# Mutations in a minibinder against an SMI1/KNR4 family protein

The starting design is a 64-residue minibinder that lays two helices against its target, an SMI1/KNR4 family protein from Bacteroidota.

Target sequence: MNIQSRNNENLQRLQKLVDSAKVVDTPPNWEKLTFAVGGLSEVGFSKFYPELLLIVSSQGRGIIDCAKFELIERDNNTDWNWIDSYNLWAMGIGKLSEEKIIVSGLHGGGLPFSNNEGDCIQFMATNWPIIDLIFEPNDKSIFNVEEAGECYRIFNDYELRAYGFSYNGQYFVIATNSEINIYRKNKNGA

Starting design: GESEEERERREDNELIEIQIAHLQQLLAEAQERLKKSQGAEADAIEDEIAMIQTLISKLRGMLQ

Predicted structure:
């Protein structure tokens, strides 16, 4: 019983840090658009076209252009001969047709969870099955009691599949089994 | 004594380990629920297990 009591106290300590974050839909200086994607399982950014995001779902593949907030390609091939769940890659389509795209989702993997501008996306699972995602700007940390109030809770929901940044750090995504949230960095207040 | 950087690293690791322990308990509980399930419920529990395992792996990679 000591271990369970200590775990409850430790989880409550973590929850206090999460509760210190500001609750927002979108972090400052970012713009968001949400697409419905049934049966979403994996996502991955192109290494060569950092605005292009591959979506893998039960219905095949899609490409979102995150700079335009547009779905630009679809392929409904469900032979699954274009995905390698062991090595965590999927073949792209359209403009990306020759690229093996590293994917993140149900079988593991990960997108970059930080960029070179001091931003990071951190998760907390203190209220499982609901996951909190915390946007940490300016090299701040949700784990630091003096800095947690400068962080932003931007996601609080079920069935997370993947999250993280594009390779140039100018876009990030939060994907569930049914939705994908695309974020792009604003260049200015206009 | 302990430097400021050593203390911060130790405290960060402690918080990471707390989450790992929590997720390990949730994993064990989900695995038990899977044994008593079938069909779409079992598929959903398998997805839950896969996500918990992914999160544990991520946290372990963050330990310093």
């Amino acid at each position: 019983m000591n271990i369970q009591s200590r775990n409850n106290e430790n989880l409550q300590r973590l929850q206090k840090l999460v509760d210190s974050a500001k609750v927002v839909d979108t972090p400052p200086n970012w713009e968001k658009l949400t697409f419905a994607v049934g049966g979403l399982s994996e996502v991955g950014f192109s290494k060569f076209y950092p605005e292009l995001l591959l979506i893998v779902s039960s219905q095949g593949r899609g490409i979102i252009d995150c700079a335009k907030f547009e779905l630009i390609e679809r392929d409904n091939n469900t032979d699954w001969n274009w995905i390698d769940s062991y090595n965590l890659w999927a073949m792209g389509i359209g403009k990306l047709s020759e690229e093996k795209i590293i994917v993140s989702g149900l079988h593991g993997g990960g997108l970059p969870f930080s960029n070179n501008e001091g931003d990071c996306i951190q998760f907390m699972a203190t209220n499982w099955p609901i996951i909190d995602l915390i946007f940490e700007p300016n090299d701040k940390s949700i784990f630091n009691v003096e800095e947690a109030g400068e962080c932003y809770r931007i996601f609080n929901d079920y069935e997370l599949r993947a999250y993280g940044f594009s390779y140039n750090g100018q876009y990030f995504v939060i994907a569930t089994n049914s939705e994908i949230n695309i974020y792009r960095k604003n260049k200015n207040g206009a | 004594g302990e430097s400021e950087e050593e203390r911060e690293r130790r405290e960060d690791n402690e918080l990471i380990e707390i989450q790992i322990a929590h997720l390990q308990q949730l994993l064990a509980e989900a695995q038990e629920r899977l044994k008593k399930s079938q069909g779409a419920e079992a598929d959903a529990i398998e997805d839950e297990i896969a996500m918990i395992q992914t999160l544990i792996s991520k946290l372990r990679g963050m330990l310093q």

The binder's first helix meets the target helix carrying Asn10, Leu11, Arg13 and Leu14, and hydrogen bonds to the target backbone at Phe123 and Ala125. Its second helix covers target Leu106, Phe123 and Arg161, and both helices touch target Trp128. All structures and outcomes here are computed predictions, untested by experiment. Each design is compared with the incumbent, the best one so far, which at first is the starting design.

1. M51S replaces a second-helix methionine that rests against target Trp128, Leu160 and Arg161. What does it do to affinity for the target? It sharply reduces predicted affinity. The binder can no longer be placed reliably, probably because a short, polar serine cannot cover the largely nonpolar surface that methionine spans.

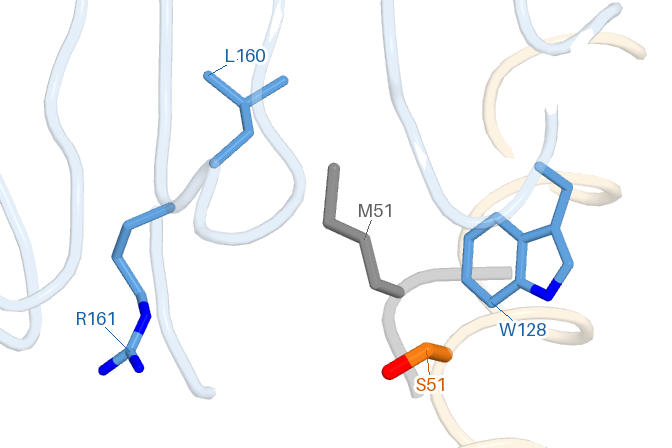
Close-up of M51S, with the old side chain in gray, the new one in orange, and target Trp128, Leu160 and Arg161 in blue. In every panel, a dashed line is a polar contact in that particular model; the description keeps to bonds found in a majority of the models.

2. I18A shortens a first-helix isoleucine that touches target Asn10 and Leu14. What happens to the interaction? It is predicted to tighten greatly, and this design becomes the incumbent. Ala18 sits against target Asn7, Asn10 and Leu11. Binder Leu15 now reaches target Asn10, and binder Ala50 and Met51 reach target Leu106. Some contacts are lost, including binder Glu14's salt bridge to target Arg13 and binder His22's hydrogen bond to the backbone of target Ala125. A methyl group seems to let the helices settle together where branched isoleucine crowds them.

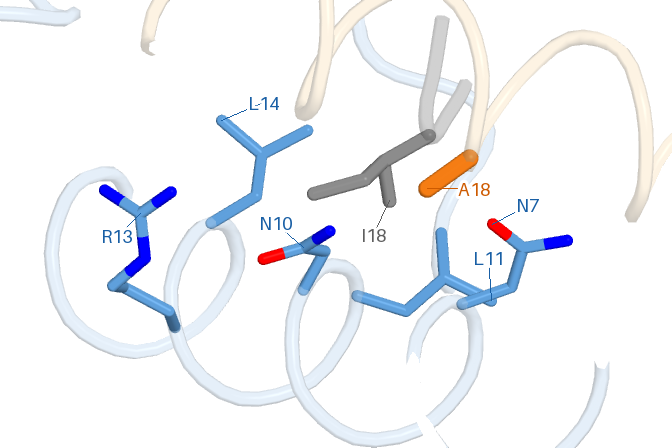
Close-up of I18A with target Asn7, Asn10, Leu11, Arg13 and Leu14.

3. D12R reverses the charge of a first-helix residue lying against target Phe143. Is it true or false that this design and the incumbent bind about equally? True, by prediction, so the incumbent stays. The new arginine still touches target Phe143, and binder Ile16 joins it. Charge appears to matter little at this position.

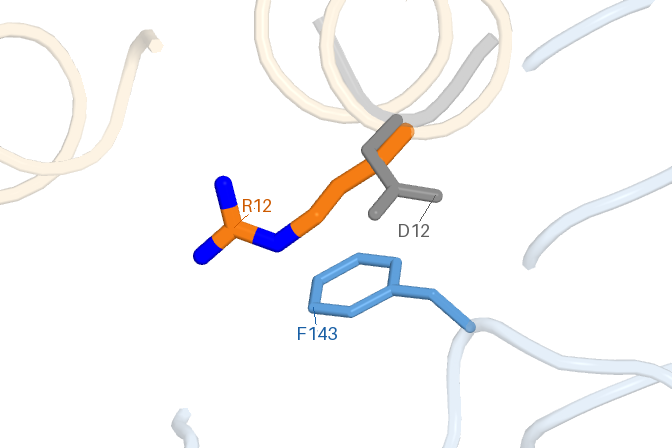
Close-up of D12R with target Phe143.

4. D47T changes a second-helix aspartate that contacts target Leu106. How does it rate as a modification to binding? Very harmful, according to the prediction. Thr47 keeps that contact, but binder Ala50 and Met51 lose theirs with the same leucine, and binder Thr54 loses a hydrogen bond to the backbone of target Gly108. Restored polar contacts on the first helix do not compensate. Threonine removes a negative charge near target Arg161, the aspartate's salt-bridge partner in the starting design, and its branched shape suits helices poorly. Either could contribute.

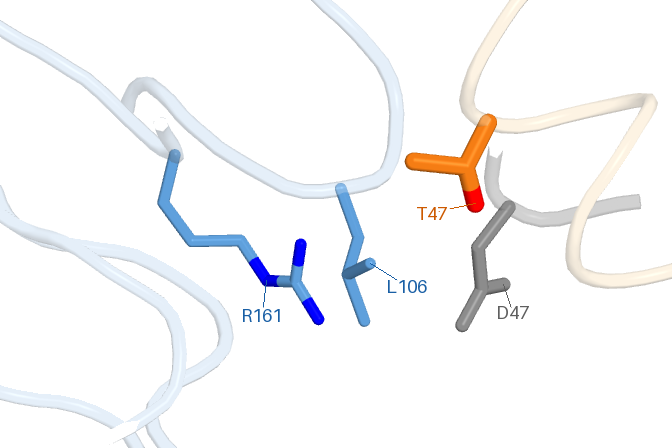
Close-up of D47T with target Leu106 and Arg161.

5. E14D shortens a first-helix glutamate that only grazes target Asn10 and Arg13. Which direction does binding move? Predicted binding stays about flat, and the mutation is not kept. Asp14 just brushes target Asn10. With so little contact in this incumbent, there is presumably little to lose.

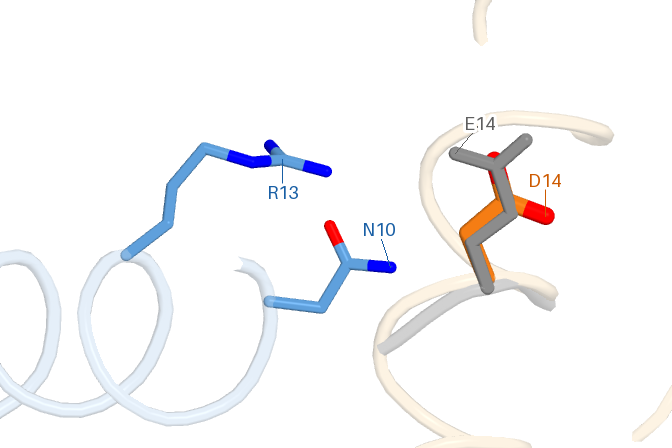
Close-up of E14D with target Asn10 and Arg13.

6. A18G removes the methyl group nestled against target Asn7, Asn10 and Leu11. Would the complex be more or less stable? It is computed to be far less stable, with no dependable bound arrangement. Glycine likely gives up useful packing while making the binder's first helix more flexible.

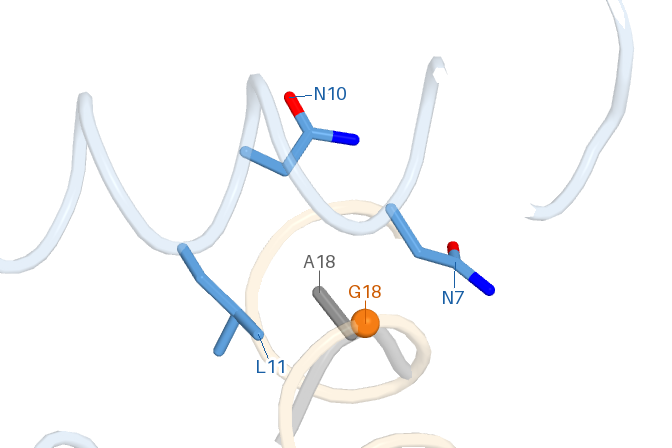
Close-up of A18G, overlaid on the earlier design's pose, with target Asn7, Asn10 and Leu11.

7. E48K replaces a second-helix glutamate that both lies against target Trp128 and hydrogen bonds to it. What does this do to affinity? It reduces predicted affinity by a wide margin. Lys48 finds no lasting partner, the binder shifts, and its Ala50 and Met51 leave target Leu106. Glutamate can accept a hydrogen bond from the tryptophan's ring NH and lysine cannot, which may explain the loss.

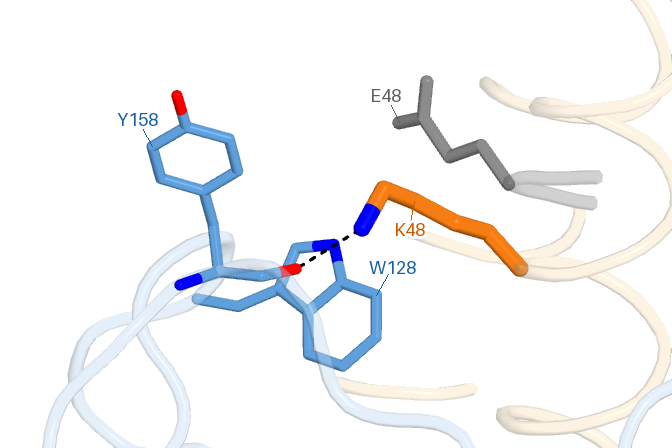
Close-up of E48K with target Trp128 and Tyr158.

8. L55K puts lysine in place of a second-helix leucine touching target Phe123 and Trp128. What does it do to the interaction? It loosens the modelled interaction drastically, leaving the binder's placement uncertain. The likely cost is burying a charged group, which prefers water, on an aromatic patch suited to leucine.

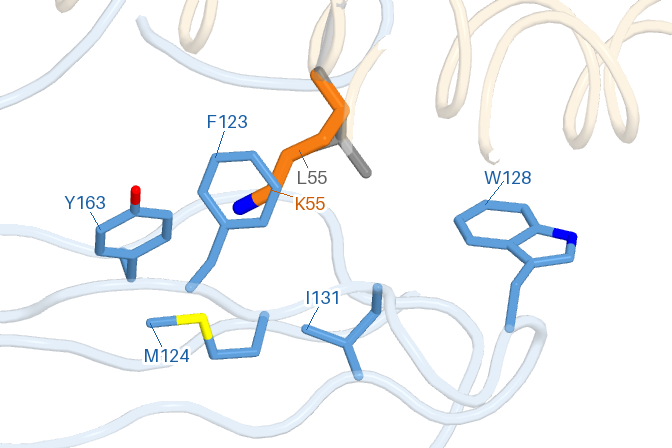
Close-up of L55K, overlaid on the earlier design's pose, with target Phe123, Met124, Trp128, Ile131 and Tyr163.

9. L23F enlarges a first-helix leucine that rests on target Ala125. Is it true or false that this design binds about as well as the incumbent? False; it is predicted to bind far worse. The binder sits differently, with Phe23 against target Phe123, Met124 and Phe143. The ring may be too bulky for the original site, so its new contacts come at the expense of the overall fit.

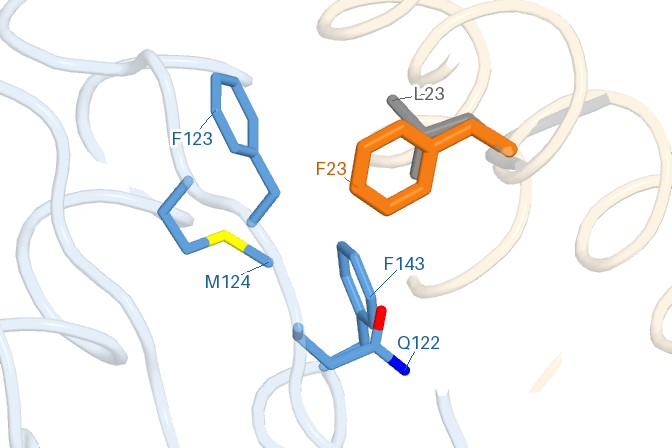
Close-up of L23F, the old binder overlaid on the new pose, with target Gln122, Phe123, Met124 and Phe143.

10. L26A trims a first-helix leucine that contacts target Trp128. How does it rate as a change to binding? It is predicted to be beneficial, and I18A+L26A becomes the incumbent. Ala26 still touches the tryptophan, binder Leu23 now reaches it too, and binder His22 hydrogen bonds to its backbone. Binder Glu14 regains its salt bridge to target Arg13, although binder Gln19 leaves target Met124. The smaller side chain plausibly lets its neighbors draw closer to the target's tryptophan loop.

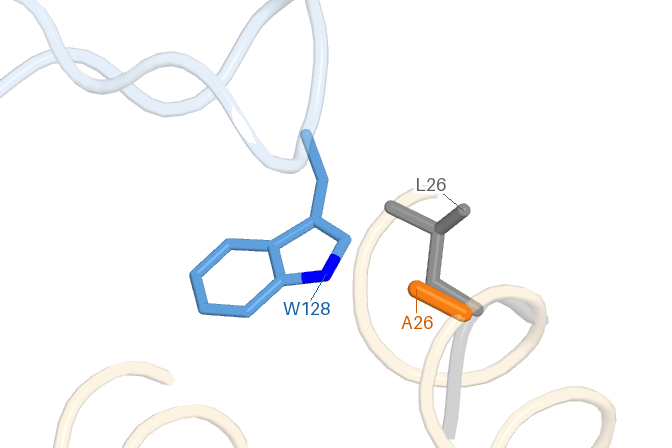
Close-up of L26A with target Trp128.

11. L59V shortens a second-helix leucine lying on target Phe123. Which way does binding move? Steeply downward, in the prediction. Val59 still touches that ring, and a few contacts appear elsewhere, but binder Glu48 loses its hold on target Trp128 and binder Glu14 loses its salt bridge. Valine's shorter reach may force an adjustment that disturbs distant parts of the interface.

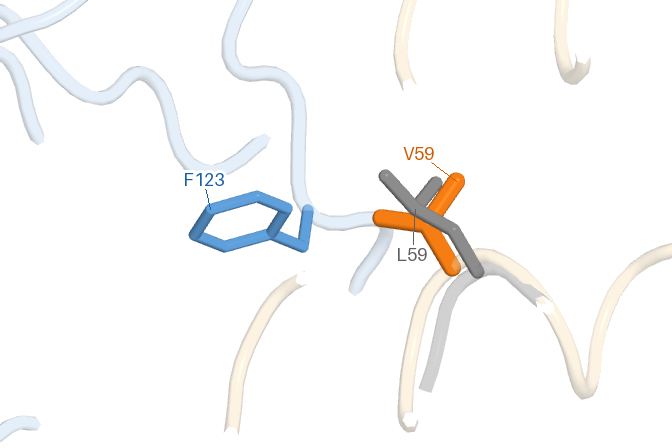
Close-up of L59V with target Phe123.

12. A18L puts leucine where alanine meets target Asn7, Asn10 and Leu11. Would the complex be more or less stable? Much less stable, as modelled, and no convincing placement emerges. Together with the isoleucine comparison, this suggests that the target helix leaves too little room for a large side chain.

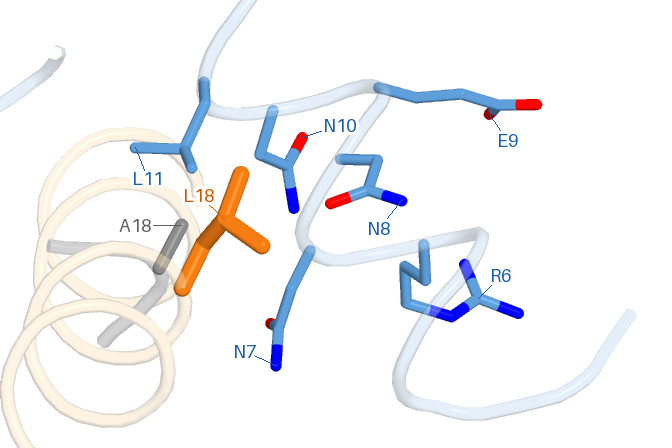
Close-up of A18L, overlaid on the earlier design's pose, with target Arg6 through Leu11.

13. A18G again removes the methyl facing target Asn7, Asn10 and Leu11, this time in a binder carrying L26A. What does it do to affinity? It greatly reduces expected affinity. Gly18 ends up away from those partners, only skimming target Phe113. Alanine's packing and helix-forming tendency seem important in both backgrounds.

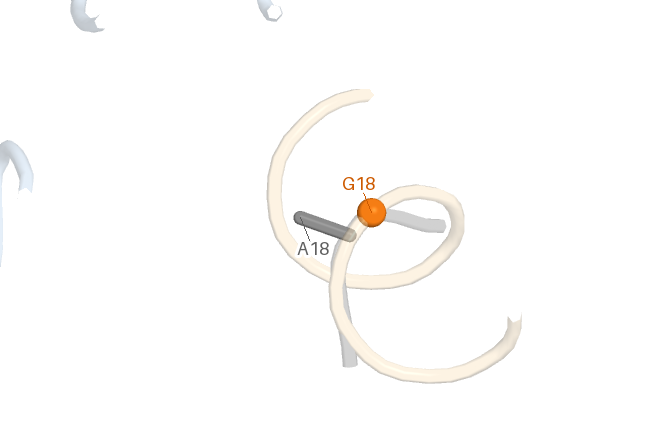
Close-up of A18G, the old binder overlaid on the new pose.

14. L23R replaces the first-helix leucine that now touches both Ala125 and Trp128 of the target. What happens to the interaction? It is predicted to loosen severely, and the binder finds no well-defined position. Arginine is long and charged, and like phenylalanine it probably fits poorly in a snug nonpolar space.

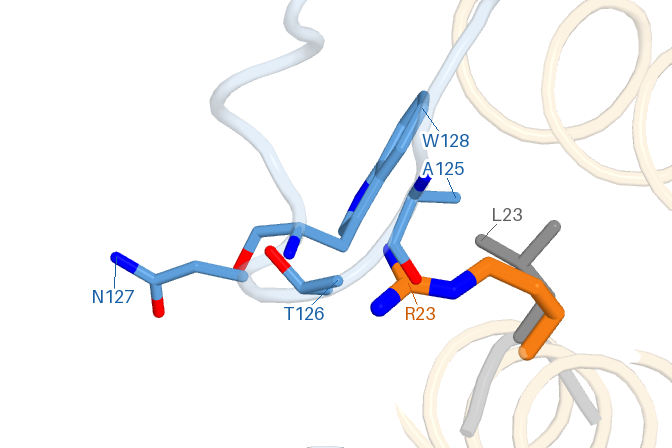
Close-up of L23R, overlaid on the earlier design's pose, with target Ala125, Thr126, Asn127 and Trp128.

15. D47L swaps the second-helix aspartate beside target Leu106 for leucine. How does it rate as a modification to binding? The prediction is that it is harmful. Leu47 keeps the contact, but binder Met51 moves from target Leu106 and Arg161 to target Trp128 and Leu160, and binder Thr54 leaves target Gly108. Since leucine suits helices well, the missing negative charge is a plausible cause shared with threonine, though the incumbent shows no salt bridge here to confirm it.

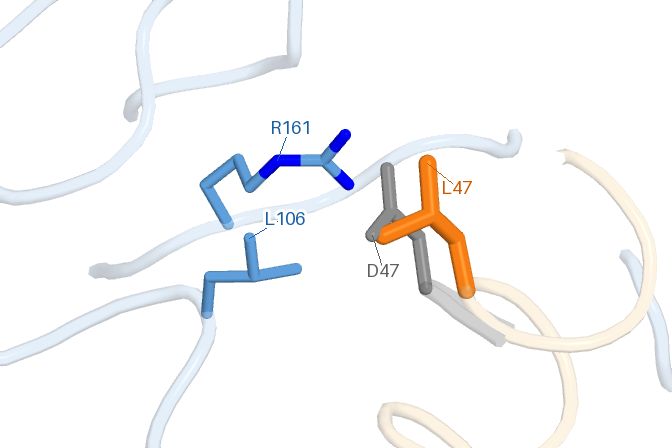
Close-up of D47L with target Leu106 and Arg161.

The best design overall is I18A+L26A, which has a confidently modelled interface and is predicted to bind far better than the start.

Final design: GESEEERERREDNELIEAQIAHLQQALAEAQERLKKSQGAEADAIEDEIAMIQTLISKLRGMLQ

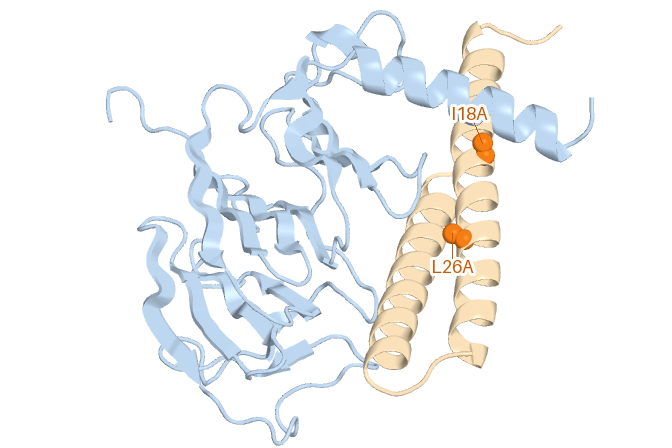
The whole final complex, with the target pale blue, the binder pale orange, and the side chains changed by I18A+L26A as orange spheres.

Against this target, the predictions favor a close-fitting first helix. Binder position 18 does best with alanine, with isoleucine and leucine apparently too large and glycine too small or flexible. Alanine also beats leucine at binder position 26, beside target Trp128, while position 23 prefers leucine to phenylalanine or arginine. Binder positions 12 and 14 tolerate the mutations tried.

On the binder's second helix, the predictions favor nonpolar side chains with enough reach: Met51 against target Leu106 and Arg161, and Leu55 and Leu59 over target Phe123. They also favor keeping the binder's acidic Asp47 and Glu48, the latter hydrogen bonded to target Trp128. They argue against serine at 51, valine at 59, lysine at 48 or 55, and threonine or leucine at 47.